Designing a minibinder against H/ACA ribonucleoprotein complex subunit 2

The target was the eukaryotic protein H/ACA ribonucleoprotein complex subunit 2.

Target sequence: MADDTNAAWPIADEALSQQLLDLVQSATHYRQLKKGANETTKTLNRGTSELVILAADTTPLPIILHLPLLCEDKNVPYVYVPSKLALGRATGVSRPVIAASITTNEASDLMPQIRAIKVQVERLMI

Starting binder sequence: DPRDRLVELAEELAQATGDKSPILRQLIIAWRWFIRKAKALIRRLERIVAGPDGSENSVKRLAFWRGVLREFQKELARVQAELAQ

The predicted pose of the binder on its target:
């Protein structure tokens, strides 16, 4: 859980969290994943991000909050999963990852799964 | 571009042993950009809350982003004060 839980909206339930982590793992294989807050920022500013996943247990709080703001500005869905260690493992690293960006590739076989998960995330944001 | 590098700049500042002024100036640029974006989002949410699409969720989102703006303004002020020293 993040140090300030009122900053972790929207947060995925257990089932959606697992689907998100599975998607992140697939996106890593397809080279459609950028990990870390700086890389995620770049994908948002450049318009290449399809979906942003954030870790709800991130500290300190102010350093992460610019990412949800950018997502709102760029109209990109975003969602929190509970654990930065789990997100890190899904990207293939043993260190915590506080943010990841799933990037667009129109030719990719992964795009239907990305679109389906985006619909689920967008429903949380209503 | 400082907008792309906020977290890197914060880390560089924490580890800096020499002249911090170039890092601080870039942080000011980045925080001013994000403050402008937060204000724009707040204006959009205010219109939604006041209009026919307003909801309990949109009110909560507005309150949340007003809080975030205050935190960003605190960070900008801290960086500006440090640069002035």
């Amino acid at each position: 859980m993040a140090d300030d839980t009122n900053a972790a909206w929207p947060i995925a339930d257990e089932a959606l969290s697992q689907q998100l982590l599975d998607l992140v793992q697939s996106a890593t294989h397809y080279r459609q994943l950028k990990k870390g807050a700086n890389e995620t920022t770049k994908t948002l500013n450049r318009g290449t991000s399809e979906l942003v996943i954030l870790a709800a247990d991130t500290t300190p709080l102010p350093i992460i909050l610019h990412l949800p703001l950018l997502c709102e500005d760029k109209n990109v869905p975003y969602v929190y999963v509970p654990s930065k260690l789990a997100l890190g493992r899904a990207t293939g690293v043993s260190r915590p990852v506080i943010a990841a960006s799933i990037t667009t590739n129109e030719a990719s076989d992964l795009m239907p799964q990305i679109r389906a998960i985006k619909v689920q995330v967008e429903r949380l944001m209503i | 571009d400082p907008r792309d590098r906020l977290v890197e700049l914060a880390e560089e500042l924490a580890q800096a042993t020499g002249d911090k002024s170039p890092i601080l100036r870039q942080l000011i640029i980045a925080w001013r950009w994000f403050i402008r974006k937060a204000k724009a989002l707040i204006r959009r949410l205010e219109r939604i809350v006041a209009g026919p699409d307003g909801s309990e969720n949109s009110v909560k989102r507005l309150a949340f982003w007003r809080g975030v703006l205050r935190e960003f303004q605190k960070e900008l002020a801290r960086v500006q004060a440090e640069l002035a020293q």

All structures and binding outcomes described here were predicted by computation, and none was measured in an experiment.

1. Predicted binding after V7I was about the same as for the starting design. Val7, in the binder's first helix, lay against the target's Ala37 and Ile63. Isoleucine, larger by one carbon, kept Ala37 but met the target's His66 in place of Ile63. Elsewhere, binder Arg44 lost its hydrogen bond to the backbone of target Glu72. The exchange of contacts appeared to be an even one, and the starting design remained the incumbent, the best design so far and the basis for the next candidate.

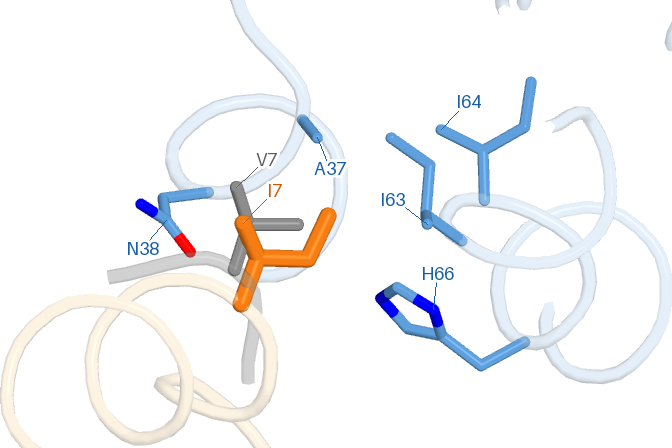
The V7I edit, with the old side chain in gray, the new one in orange, and target residues including Ala37, Ile63 and His66 in blue. Only one of the repeated predictions is pictured each time, with dashes for its possible hydrogen bonds; only those that persist from model to model count as bonds in the text.

2. Consider K37R, which was predicted to leave binding much as it was. In the binder's second helix, Lys37 rested against the target's Leu69 and Asp73 and formed a salt bridge with the latter. Arginine fitted less closely against Asp73 but preserved both the bridge and the Leu69 contact. Either long, positively charged side chain seemed able to serve here, and the incumbent kept its lysine.

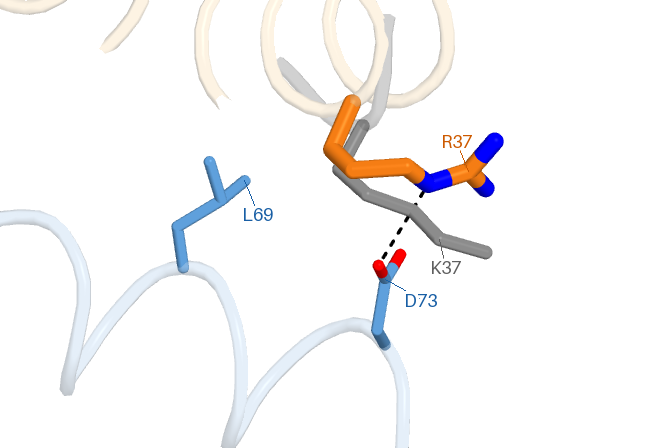
The K37R edit beside target residues Leu69 and Asp73.

3. With R61H in place, the binder was expected to bind the target less readily. Arg61, in the binder's third helix, lay against target Trp9 and made a salt bridge with target Glu72. Histidine retained the Trp9 contact but not the bridge, probably because it is shorter and mostly uncharged at neutral pH. The hydrogen bond from binder Arg44 also disappeared, but candidate 1 had lost it without penalty, so the missing charge pair was the likelier cause. The edit was discarded.

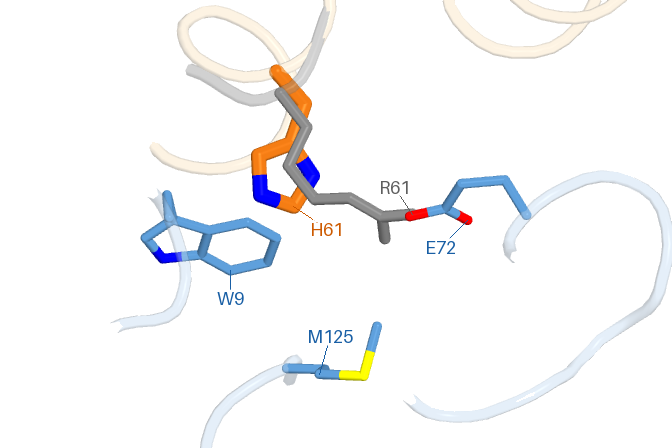
The R61H edit with target residues Trp9, Glu72 and Met125.

4. Modelled binding after F34K was essentially unchanged. Phe34, in the binder's second helix, touched the target's His66, Leu69 and Leu70. Lysine gave up Leu70, stayed against the other two and added a hydrogen bond to His66. Several other contacts shifted, with binder Leu6 reaching target Ile63 and binder Ala38 parting from target Leu69. A polar interaction may have offset the smaller nonpolar surface, suggesting that this position did not require a strongly hydrophobic residue. The incumbent stood.

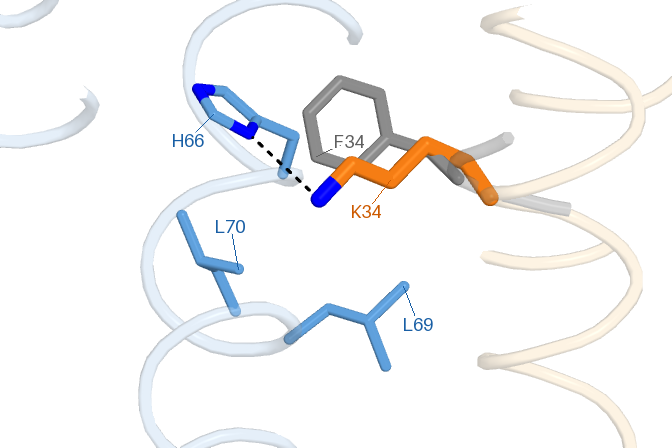
The F34K edit near target residues His66, Leu69 and Leu70.

5. The next edit, V7Y, made little difference to computed binding. Tyrosine preserved the contacts that binder Val7 had made with target Ala37 and Ile63, and it also engaged target Asn38, both by close contact and through a hydrogen bond involving the backbone. This first-helix site evidently had room for a ring, but the added interactions brought no net gain, and valine was retained.

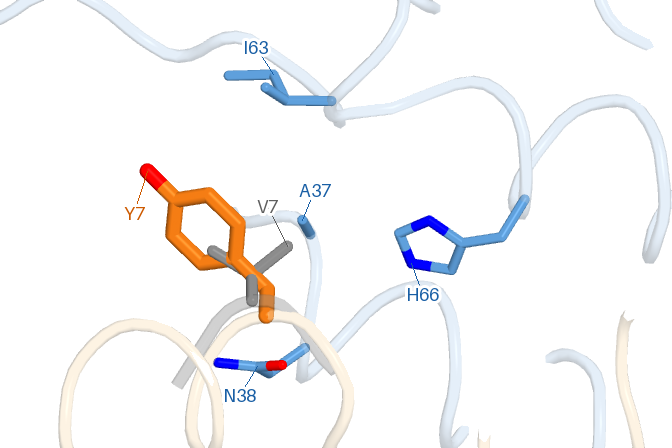
The V7Y edit among target residues Ala37, Asn38, Ile63 and His66.

6. Carrying F64M, the binder was predicted to bind the target about as before. Phe64, in the binder's third helix, lay against Asn6 and Ala7 in the target's N-terminal loop, whereas methionine settled against Ala7 and Trp9. Binder Asn57 gained contacts at the target's C-terminal end, while a few others lapsed, including that of binder Ala38 with target Leu69. A flexible hydrophobic chain appeared to be an adequate substitute for the ring, but it did not displace the incumbent.

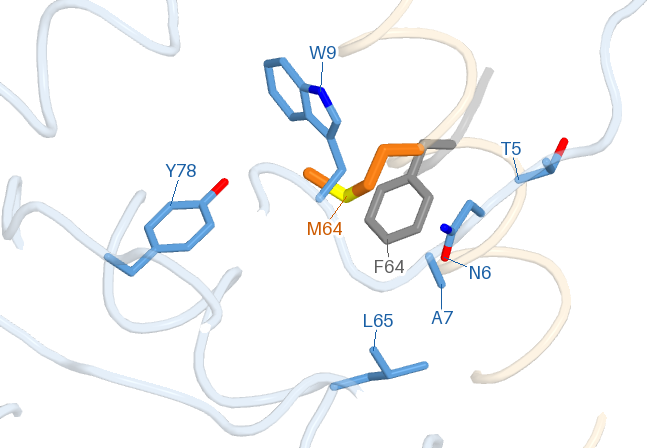
The F64M edit with target residues including Asn6, Ala7 and Trp9.

7. Predicted binding after A38F was far weaker. Ala38, in the binder's second helix, sat directly against target Leu69, and phenylalanine met the same residue without finding any new partner. Binder Arg44 again lost its hydrogen bond. These contacts alone did not explain so large a decline, although a bulky ring in a space suited to a methyl group could plausibly keep the helices from seating closely. Alanine was kept.

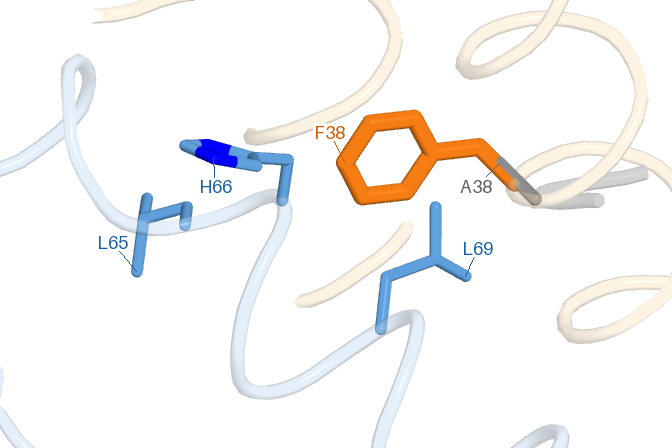
The A38F edit beside target residues Leu65, His66 and Leu69.

8. Consider R3L, which worsened binding in the prediction. Arg3, near the start of the binder's first helix, only grazed target Thr41, and leucine found no lasting partner on the target. Binder Asp4 drew away from target Lys42 and the Arg44 hydrogen bond was lost, while binder Asn57 gained a contact with target Ile126. The contacts offered no clear explanation, though replacing a charge with a probably exposed hydrophobic group may have been unfavorable. The edit was not carried forward.

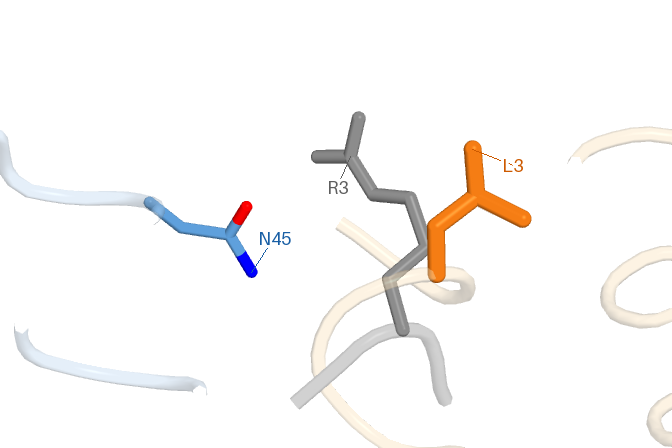
The R3L edit shown with target residue Asn45.

9. With W65F in place, the binder was predicted to bind the target far more readily. Trp65, in the binder's third helix, rested on Pro68, Leu69 and Glu72 of a target helix, and phenylalanine kept the same partners. The differences lay elsewhere. In the binder's first helix, Leu6 reached target Ile63, Val7 reached target Asn38, and Glu8 formed a salt bridge with target Lys42. Meanwhile, binder Asp4 and Lys37 lost their close fit against target Lys42 and Asp73, respectively, and the Arg44 hydrogen bond lapsed. The smaller ring may have covered the same patch while letting the whole binder settle more favorably. This candidate became the incumbent.

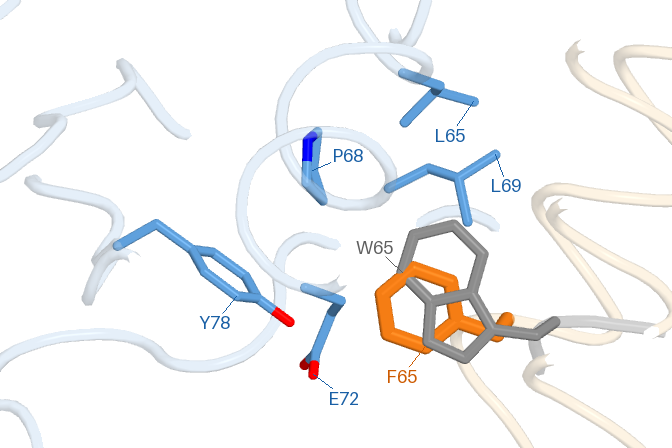
The W65F edit with target residues including Pro68, Leu69 and Glu72.

10. Computed binding after F72W was weaker than that of the new incumbent. In that design, Phe72 of the binder's third helix contacted the target's Pro62, Leu65, His66 and Leu69. Tryptophan lost Pro62, and binder Trp31 also separated from target Ile63. The larger ring thus touched less of the target, which suggested a poorer match to the shape of the site. Phenylalanine was retained.

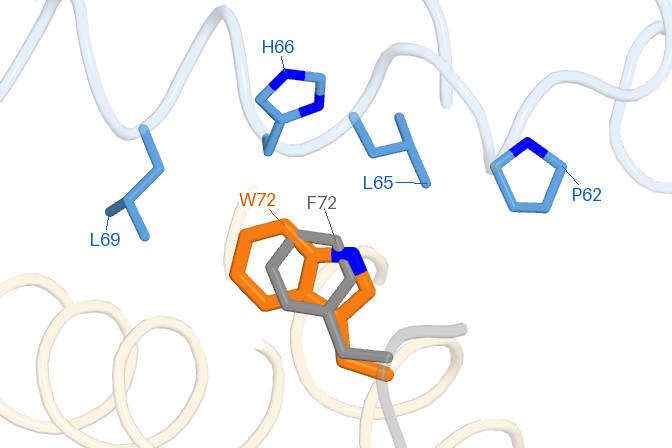
The F72W edit among target residues Pro62, Leu65, His66 and Leu69.

11. Next came F34Y, which left predicted binding about level. Tyrosine at binder position 34 stayed against target His66 and Leu69 but lost phenylalanine's contact with Leu70. Binder Leu6, Val7 and Ala10 also drew away from target Ile63. As with lysine, the position seemed to accept a polar group, and the Leu70 contact appeared dispensable. The incumbent was unchanged.

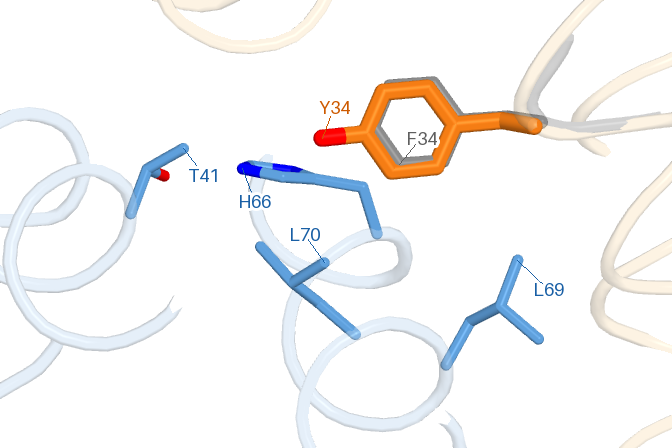
The F34Y edit near target residues Thr41, His66, Leu69 and Leu70.

12. Bearing V59R, the binder was expected to engage the target much as before. Val59 belonged to the binder's third helix but made no persistent contact with the target, and neither did arginine. Even this substantial change in size and charge had little effect, presumably because it fell outside the interface. The edit was not kept.

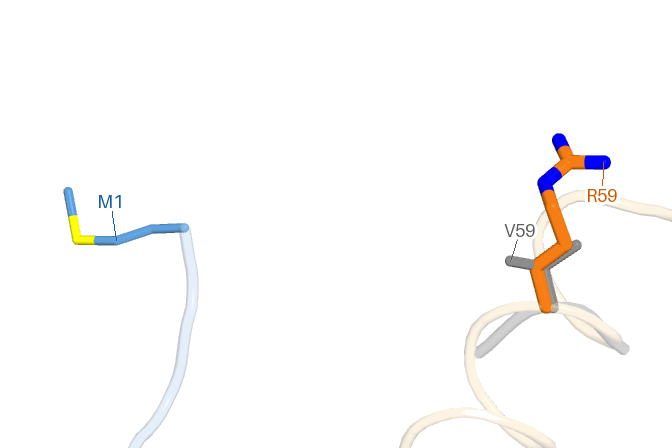
The V59R edit shown with target residue Met1.

13. Modelled binding after S55T was about the same. Ser55, in a binder loop, only brushed Ile126 at the target's C-terminal end, and threonine did likewise. The edit preserved the hydroxyl and added a methyl group, apparently too small a change to matter at so marginal a contact. The incumbent stood.

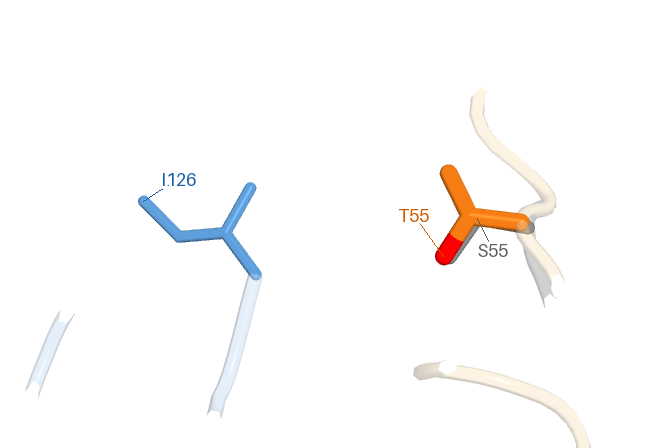
The S55T edit beside target residue Ile126.

14. Consider F64H, which sharply worsened predicted binding. In the incumbent, binder Phe64 lay against both Trp9 in the target's N-terminal loop and Pro68 in a target helix. Histidine held only Trp9. Binder Leu6, Val7 and Ala10 also left target Ile63, although the same losses had been tolerated in candidate 11. Since methionine had been acceptable at position 64, albeit before W65F, the site probably needed hydrophobic bulk more than it needed a ring. The edit was discarded.

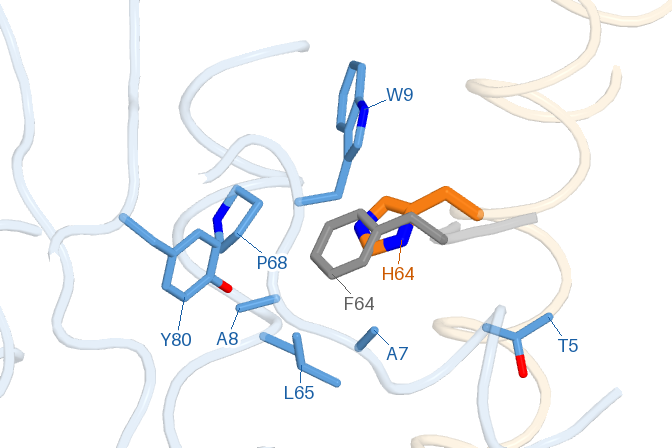
The F64H edit with target residues including Trp9, Leu65, Pro68 and Tyr80.

15. With F34H in place, the binder was predicted to bind the target more readily. Histidine in the binder's second helix kept phenylalanine's contacts with target His66 and Leu69 and released Leu70. Farther away, binder Asn57 came against target Trp9 and formed a hydrogen bond with it, while binder Asp4 and Glu8 lost hydrogen bonds to target Asn45 and Asn38, respectively. Lysine and tyrosine had also added polarity and released Leu70 without benefit, so neither feature alone explained the gain. Histidine's compact ring may have allowed a small adjustment that helped elsewhere. This candidate became the incumbent.

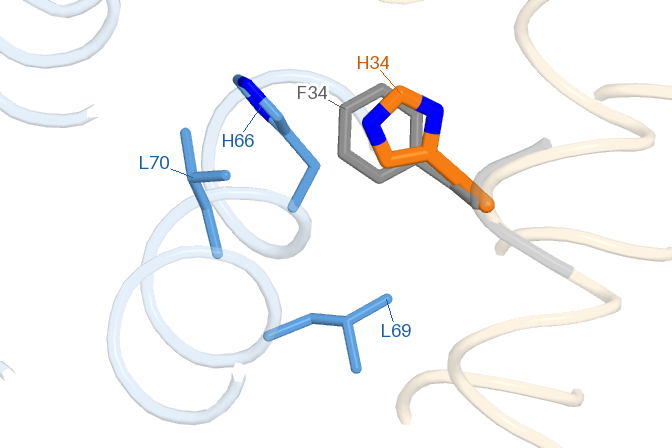
The F34H edit beside target residues His66, Leu69 and Leu70.

16. Computed binding after V59L was essentially unchanged. Like valine and arginine at this third-helix position of the binder, leucine made no sustained contact with the target. The salt bridge between binder Glu8 and target Lys42 disappeared at no evident cost, suggesting that it was not essential. The incumbent was retained.

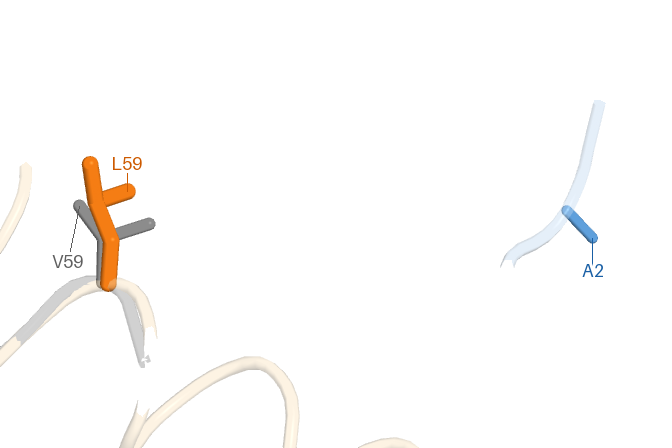
The V59L edit shown with target residue Ala2.

The best design overall was candidate 15, carrying W65F+F34H. It was predicted to bind far better than the starting design, and its interface was modelled with confidence.

Final binder sequence: DPRDRLVELAEELAQATGDKSPILRQLIIAWRWHIRKAKALIRRLERIVAGPDGSENSVKRLAFFRGVLREFQKELARVQAELAQ

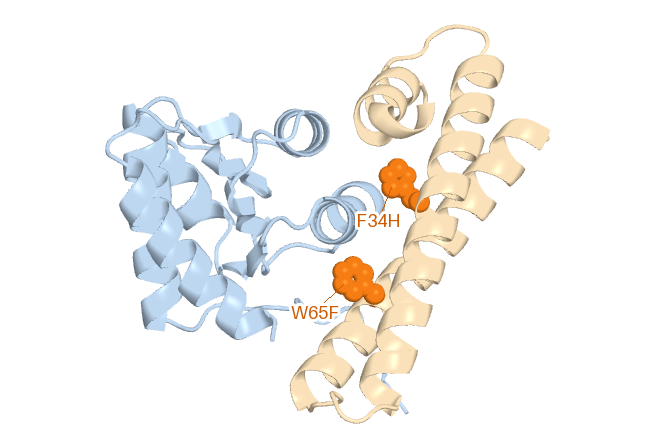
The whole final complex, with the target in pale blue, the binder in pale orange and the side chains changed by W65F+F34H as orange spheres.

For this target, the predictions favored a binder that covered the helical surface from Pro62 to Asp73 with closely fitted, largely hydrophobic side chains. Binder Phe64, Phe65 and Phe72 carried much of that interface, supported by Trp31, Ala38, Leu41 and Val68. Phenylalanine was preferred to tryptophan at both 65 and 72. Position 64 called for a hydrophobic side chain beside target Trp9, position 38 for a small one against target Leu69, and position 34 did best with histidine, though it tolerated phenylalanine, tyrosine and lysine.

Around this center, the predictions favored long, positively charged residues facing the target's acids, with arginine at binder position 61 for Glu72 and lysine or arginine at 37 for Asp73. Binder Leu6 and Val7 covered target Ile63, with some latitude in size at position 7, and binder Asn57 made hydrogen bonds to the target's Trp9 and C-terminal backbone. The edits at binder positions 55 and 59 offered no advantage. The changes to avoid, on these predictions, were added bulk at 38, tryptophan at 65 or 72, histidine at 61 or 64, and leucine in place of Arg3.